# Mutating a nanobody against a PadR family regulator

The target was a PadR family transcriptional regulator from the Terrabacteria group.

Target sequence: MRARVERFSEPALLLLLRERPAHGYELLEALPDVIGETRVDMGNLYRVLRALEEDGVVRSEWHAEAPGPAKRTYELSPEGRRLLDEWATALRRSRERIDGFLERYEGR

Starting nanobody, numbered sequentially: QVQLQESGGGLVQPGGSLRLSCAASGLTGFILDQGWFRQAPGKEREFVAMINPVISSPDYADSVKGRFTISRDNGKNTVYLQMDSLKPEDTAVYYCAAIYLTRGASGTRTEKTSWGQGTQVTVSS

All structures and outcomes were computed rather than measured, with each effect judged by comparing predicted interfaces.

1. Bearing M50R/S57K, the binder was predicted to bind far less strongly than the starting design, which served as the template. In the template's CDR2, M50 lay against target W62 and S57 hydrogen-bonded to target R50. The mutant could not be placed reliably, but added positive charge near a target arginine may have been unfavorable.

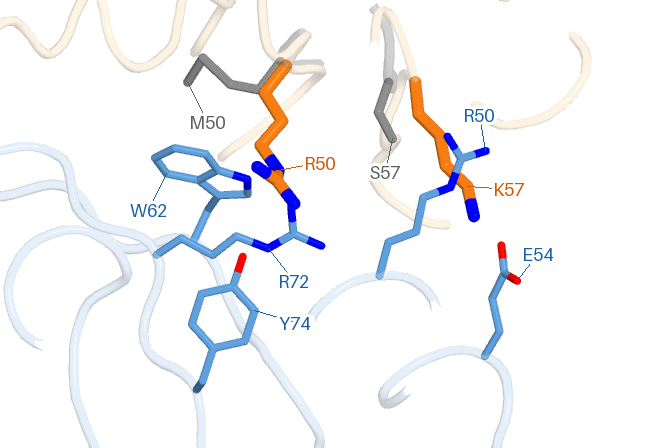
M50R/S57K overlaid on the template's pose, with old side chains gray, new ones orange, and target residues, including R50, W62 and R72, blue. Each close-up shows one of several predicted models, with close polar atoms joined by dashes; the text counts only contacts that most of the models share.

2. Mutant M50F/L101P behaved in the prediction as a severely compromised binder. Binder M50 and L101 had touched target W62 and Y25, respectively, and no dependable pose emerged for their replacements. A rigid ring may have fitted poorly at 50, or proline may have distorted CDR3.

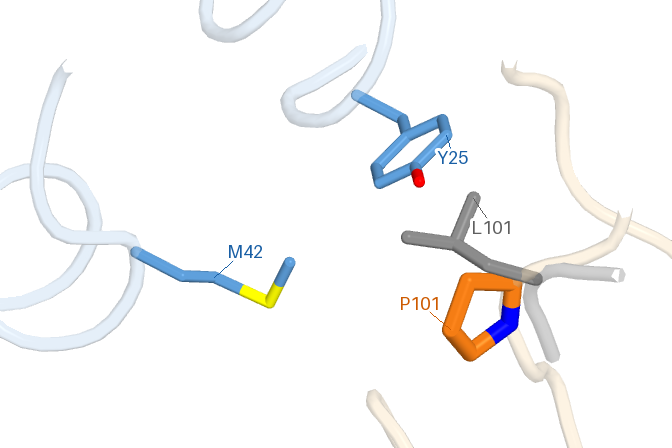
L101P beside target Y25 and M42.

3. With M50L/R109A, the binder was expected to bind far less avidly. Branched leucine replaced the flexible methionine against target W62, and alanine replaced a CDR3 arginine that had only grazed target Y25. The modelled complex was too uncertain to show which change mattered.

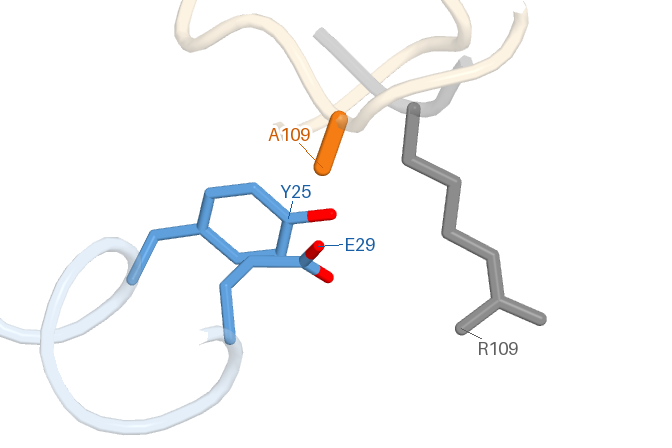
R109A overlaid on the template's pose, near target Y25 and E29.

4. For V54F/T113I, predicted binding went down sharply. Binder V54 had only brushed target M42 and G43, whereas T113 had rested on target P69 and hydrogen-bonded to the backbone of A70. Isoleucine lacks threonine's hydroxyl, a possible cost, although there was no trustworthy pose to confirm it.

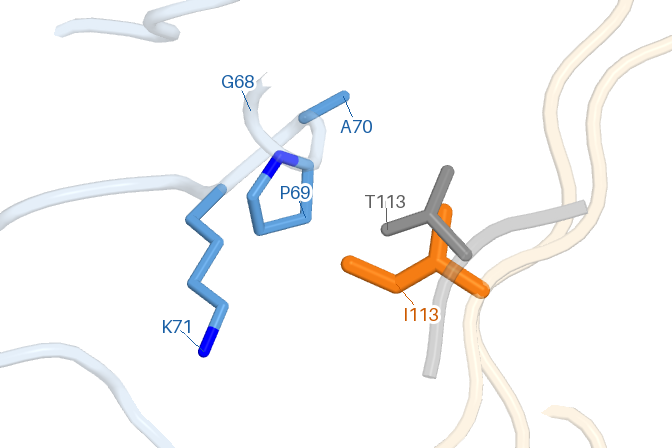
T113I beside target G68, P69, A70 and K71.

5. Bearing F30M/S56D, the binder was predicted to bind more strongly. In CDR1, M30 lay against target M42 as phenylalanine had, while neither residue at binder position 56 made a lasting contact. The contacts therefore did not explain the gain. Both mutations were carried into the new template.

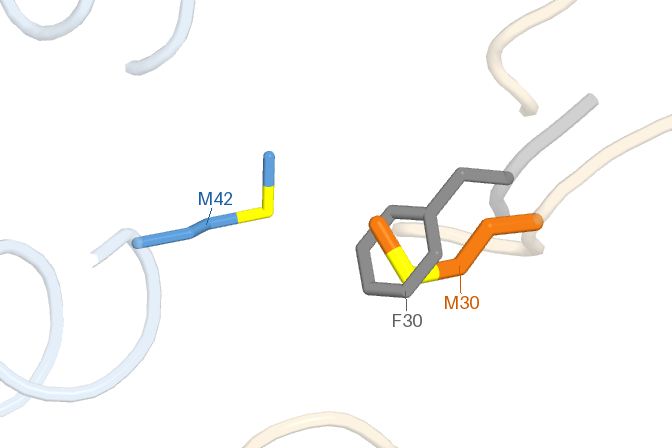
F30M beside target M42.

6. Mutant I99V/E111F was modelled as a compromised binder. In CDR3, the shorter V99 kept target W62 but lost A70. Binder F111 settled against target Y25, which glutamate had scarcely reached, and M42. It may have displaced its neighbors, since binder L101 and R109 both left Y25. Binder R109 also approached the like-charged target R39, and I55 lost target G43.

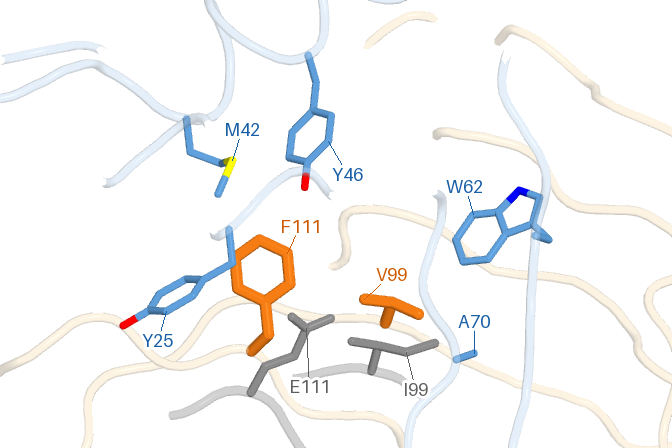
I99V/E111F among target Y25, M42, W62 and A70.

7. With D33S/I99A, the binder was expected to bind less avidly. Binder S33 still touched target W62, but A99 lost that ring and hardly reached A70. A new contact between binder V54 and target M42 did not compensate. As in the previous mutant, shortening I99 may have left a hydrophobic space underfilled.

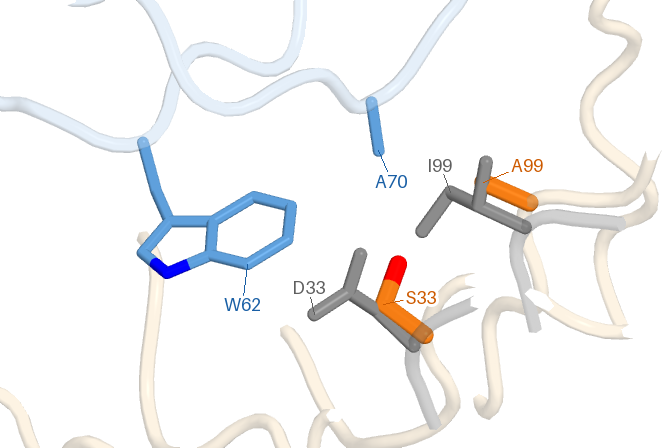
D33S/I99A beside target W62 and A70.

8. For D59N/R109H, predicted binding stayed about level. Binder N59 remained against target R72 but exchanged the salt bridge for a hydrogen bond to target W62. Binder H109 still lay on target Y25, without arginine's hydrogen bond. These changes may have balanced out, and the template was retained.

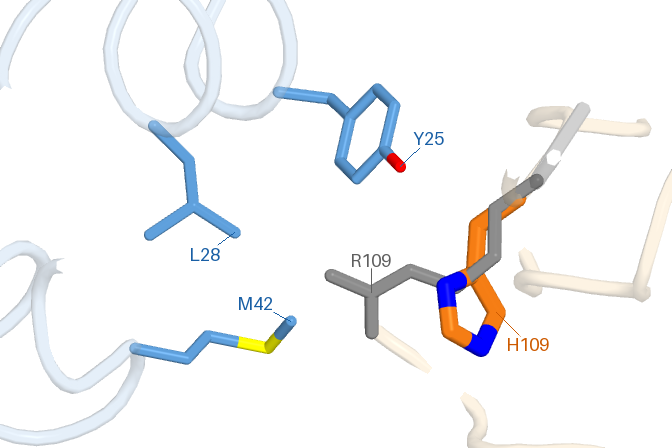
R109H near target Y25, L28 and M42.

9. Bearing D33F/V54I, the binder was predicted to bind more strongly. Binder D33 had packed only against target W62, whereas F33 also reached Y46 and R72. Binder I54 added target M42 to valine's contact with Y46. Binder D59 gained a hydrogen bond to target W62, while S57 and the P58 backbone lost theirs to target R50. Broader nonpolar packing probably outweighed those losses, and this mutant became the template.

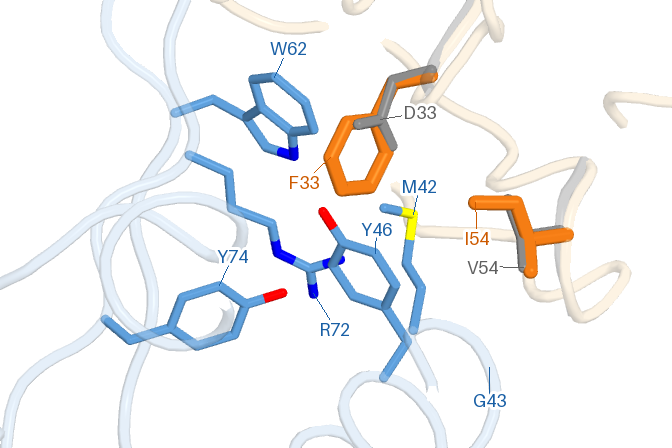
D33F/V54I among target M42, Y46, W62 and R72.

10. Mutant Q34M/R109I behaved in the prediction as a much poorer binder. Binder position 34 had no stable target contact before or after. R109 had skimmed target Y25, L28, E29 and M42, whereas I109 packed against Y25 alone. The contacts did not account for so large a decline.

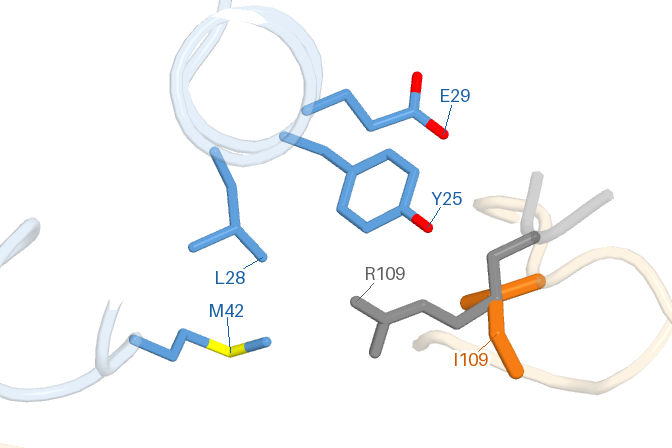
R109I near target Y25, L28, E29 and M42.

11. With L32N/R109I, the binder was expected to bind far less avidly. Polar asparagine replaced a leucine that had lain against target M42, and no reliable pose was found. Loss of that hydrophobic contact was plausible, but R109I had also accompanied the preceding decline, so L32N could not be singled out.

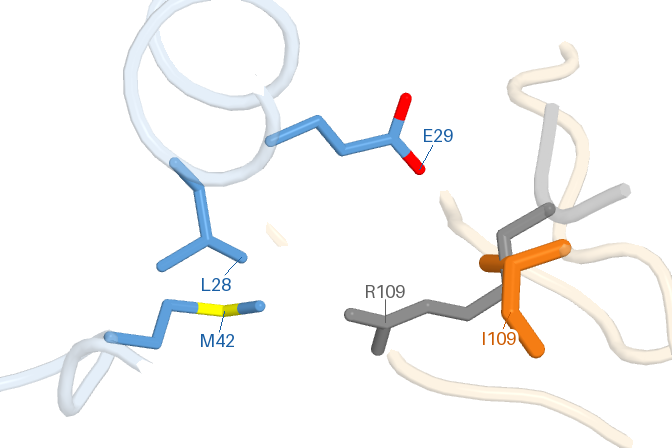
R109I overlaid on the template's pose, near target L28, E29 and M42.

12. For L32F/R109K, predicted binding went down. Binder F32 kept target M42 and added Y46, while K109 replaced arginine's glancing contacts with a backbone hydrogen bond to target Y25. However, binder I54 lost target Y46, and both F33 and D59 stopped packing against target R72. The larger residue at 32 may have disturbed its neighbors.

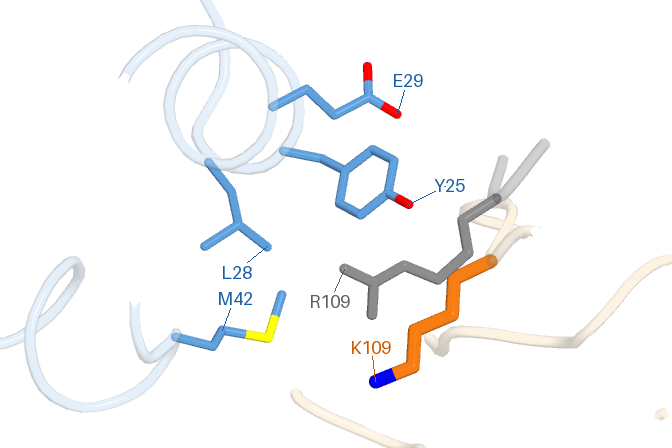
R109K near target Y25, L28, E29 and M42.

13. Bearing F33Y/S57N, the binder was predicted to bind with essentially unchanged strength. Binder Y33 held target W62 and R72 but lost Y46, while N57 rested against target R50, which serine had only grazed. One change may have offset the other, and neither was kept.

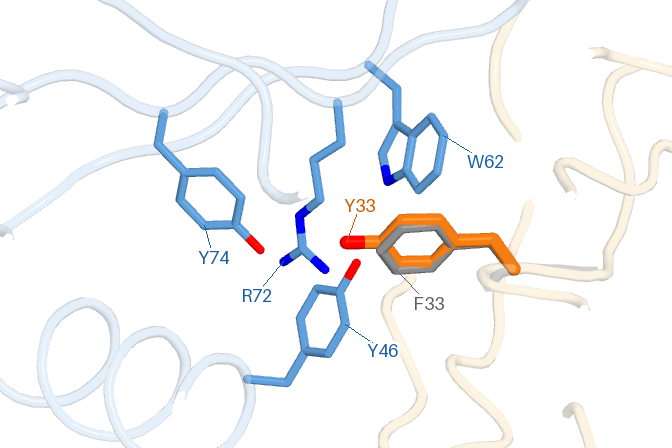
F33Y among target Y46, W62, R72 and Y74.

14. Mutant F33H/T113L was modelled as a severely compromised binder. The smaller, more polar H33 retained target W62 but lost Y46 and R72. Binder L113 touched target P69 and A70 without threonine's hydrogen bond. In the framework, R45 lost target A66, and W115 lost its hydrogen bond to the target's G68 backbone. Binder S57 and P58 regained hydrogen bonds to target R50, apparently too little to offset losses in two regions.

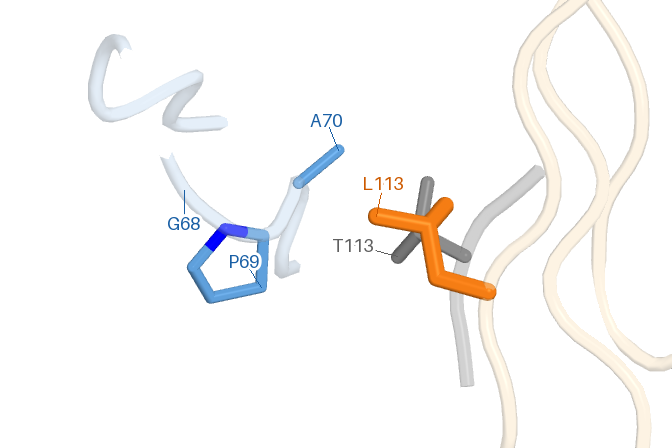
T113L beside target G68, P69 and A70.

15. With F33W/S57D, the binder was expected to bind more avidly. Binder W33 presented a larger ring system to target Y46, W62 and R72, and binder N52 gained contact with Y46. Where serine had scarcely touched target R50, D57 packed against it and formed a salt bridge. Aromatic surface and charge pairing could each have helped, and both mutations entered the template.

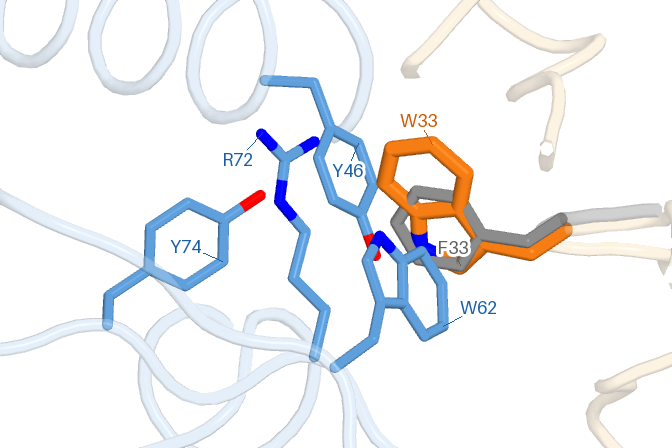
F33W among target Y46, W62, R72 and Y74.

16. For M50L/T113Q, predicted binding fell steeply. Binder L50 still touched target W62, and Q113 packed against target P69 and A70 while preserving the hydrogen bond to the A70 backbone. The losses lay elsewhere: binder I99 left target A70, W115 left target A64, and E111 lost a hydrogen bond to target H23. Side-chain shape at 50 or 113 may therefore have supported the surrounding fit.

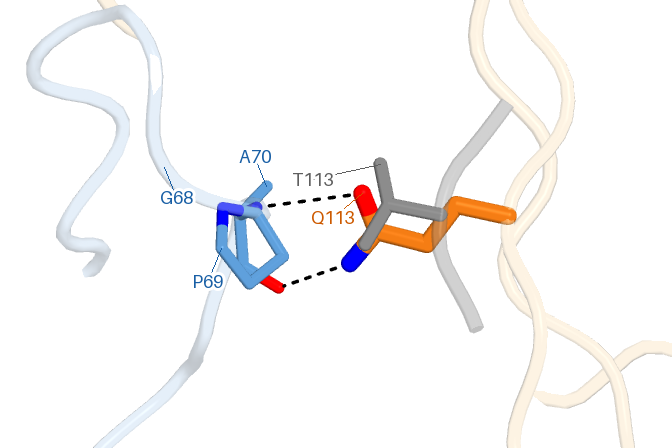
T113Q beside target G68, P69 and A70.

17. Bearing L101V/R109Y, the binder was predicted to bind about as strongly as the template. Both new side chains lay against target Y25, as the old ones had, suggesting that this ring accepted more than one packing arrangement. The template was unchanged.

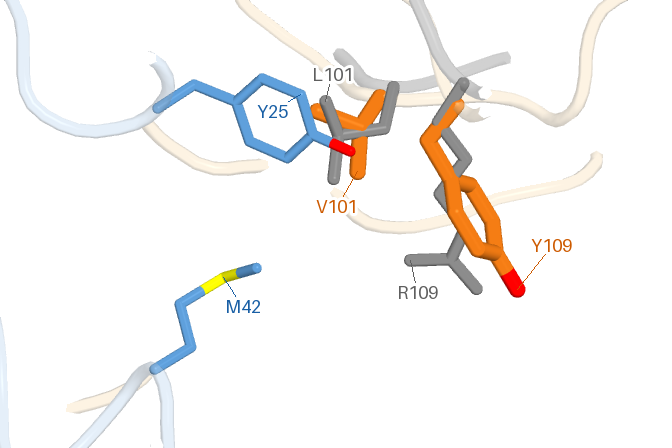
L101V/R109Y beside target Y25 and M42.

18. Mutant L32F/L101F behaved in the prediction as a much weaker binder. Binder F32 kept target M42, and F101 reached M42 in addition to Y25. Meanwhile, binder M30 lost target M42 and I54 lost target Y46. Two added rings may have crowded this patch, and the same I54 contact had disappeared in the other L32F mutant.

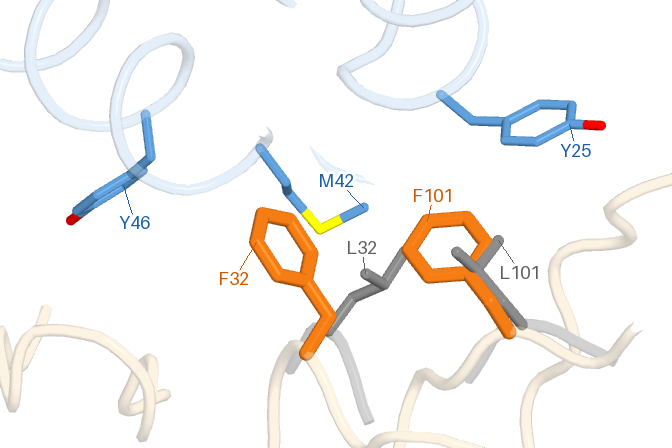
L32F/L101F among target Y25, M42 and Y46.

The best design overall was mutant 15, which carried F30M/D33W/V54I/S56D/S57D relative to the start. Its interface was modelled with confidence, and it was predicted to bind far more strongly than the starting nanobody.

Final sequence: QVQLQESGGGLVQPGGSLRLSCAASGLTGMILWQGWFRQAPGKEREFVAMINPIIDDPDYADSVKGRFTISRDNGKNTVYLQMDSLKPEDTAVYYCAAIYLTRGASGTRTEKTSWGQGTQVTVSS

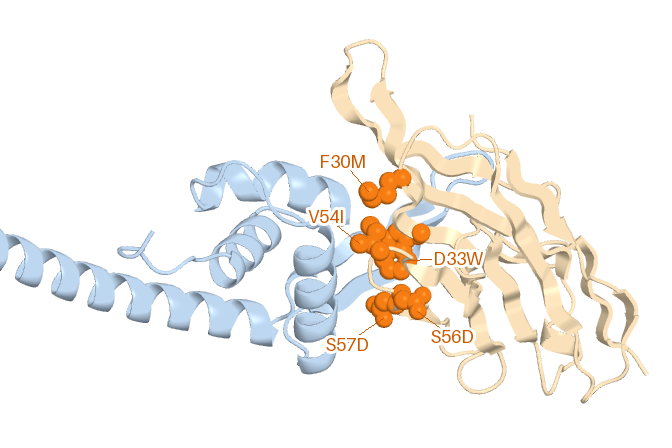
The final complex, with the target pale blue, the binder pale orange, and side chains that differ from the start as orange spheres.

Because mutations were made in pairs, the preferences of single positions remain inferences. The predictions favored a hydrophobic cluster around target W62, formed by binder W33, F37, F47, M50 and I99, with a large aromatic residue at 33 also reaching target Y46 and R72. They favored aliphatic side chains at binder positions 30, 32, 54 and 55 against the helical surface bearing target M42 and Y46. Aspartates at binder 57 and 59 complemented target R50 and R72, although asparagine was tolerated at 59. Binder T113 and W115 hydrogen-bonded to the target backbone at A70 and G68, while contact with target Y25 allowed leucine or valine at binder 101 and arginine, histidine or tyrosine at 109.

The predictions disfavored mutants that replaced binder M50, T113 or L32, shortened I99, placed isoleucine at 109, or added phenylalanine at 101 or 111. Extra bulk fared best where it extended the packing around target Y46 and W62, and poorly where it displaced neighbors already resting on target Y25, M42 or Y46.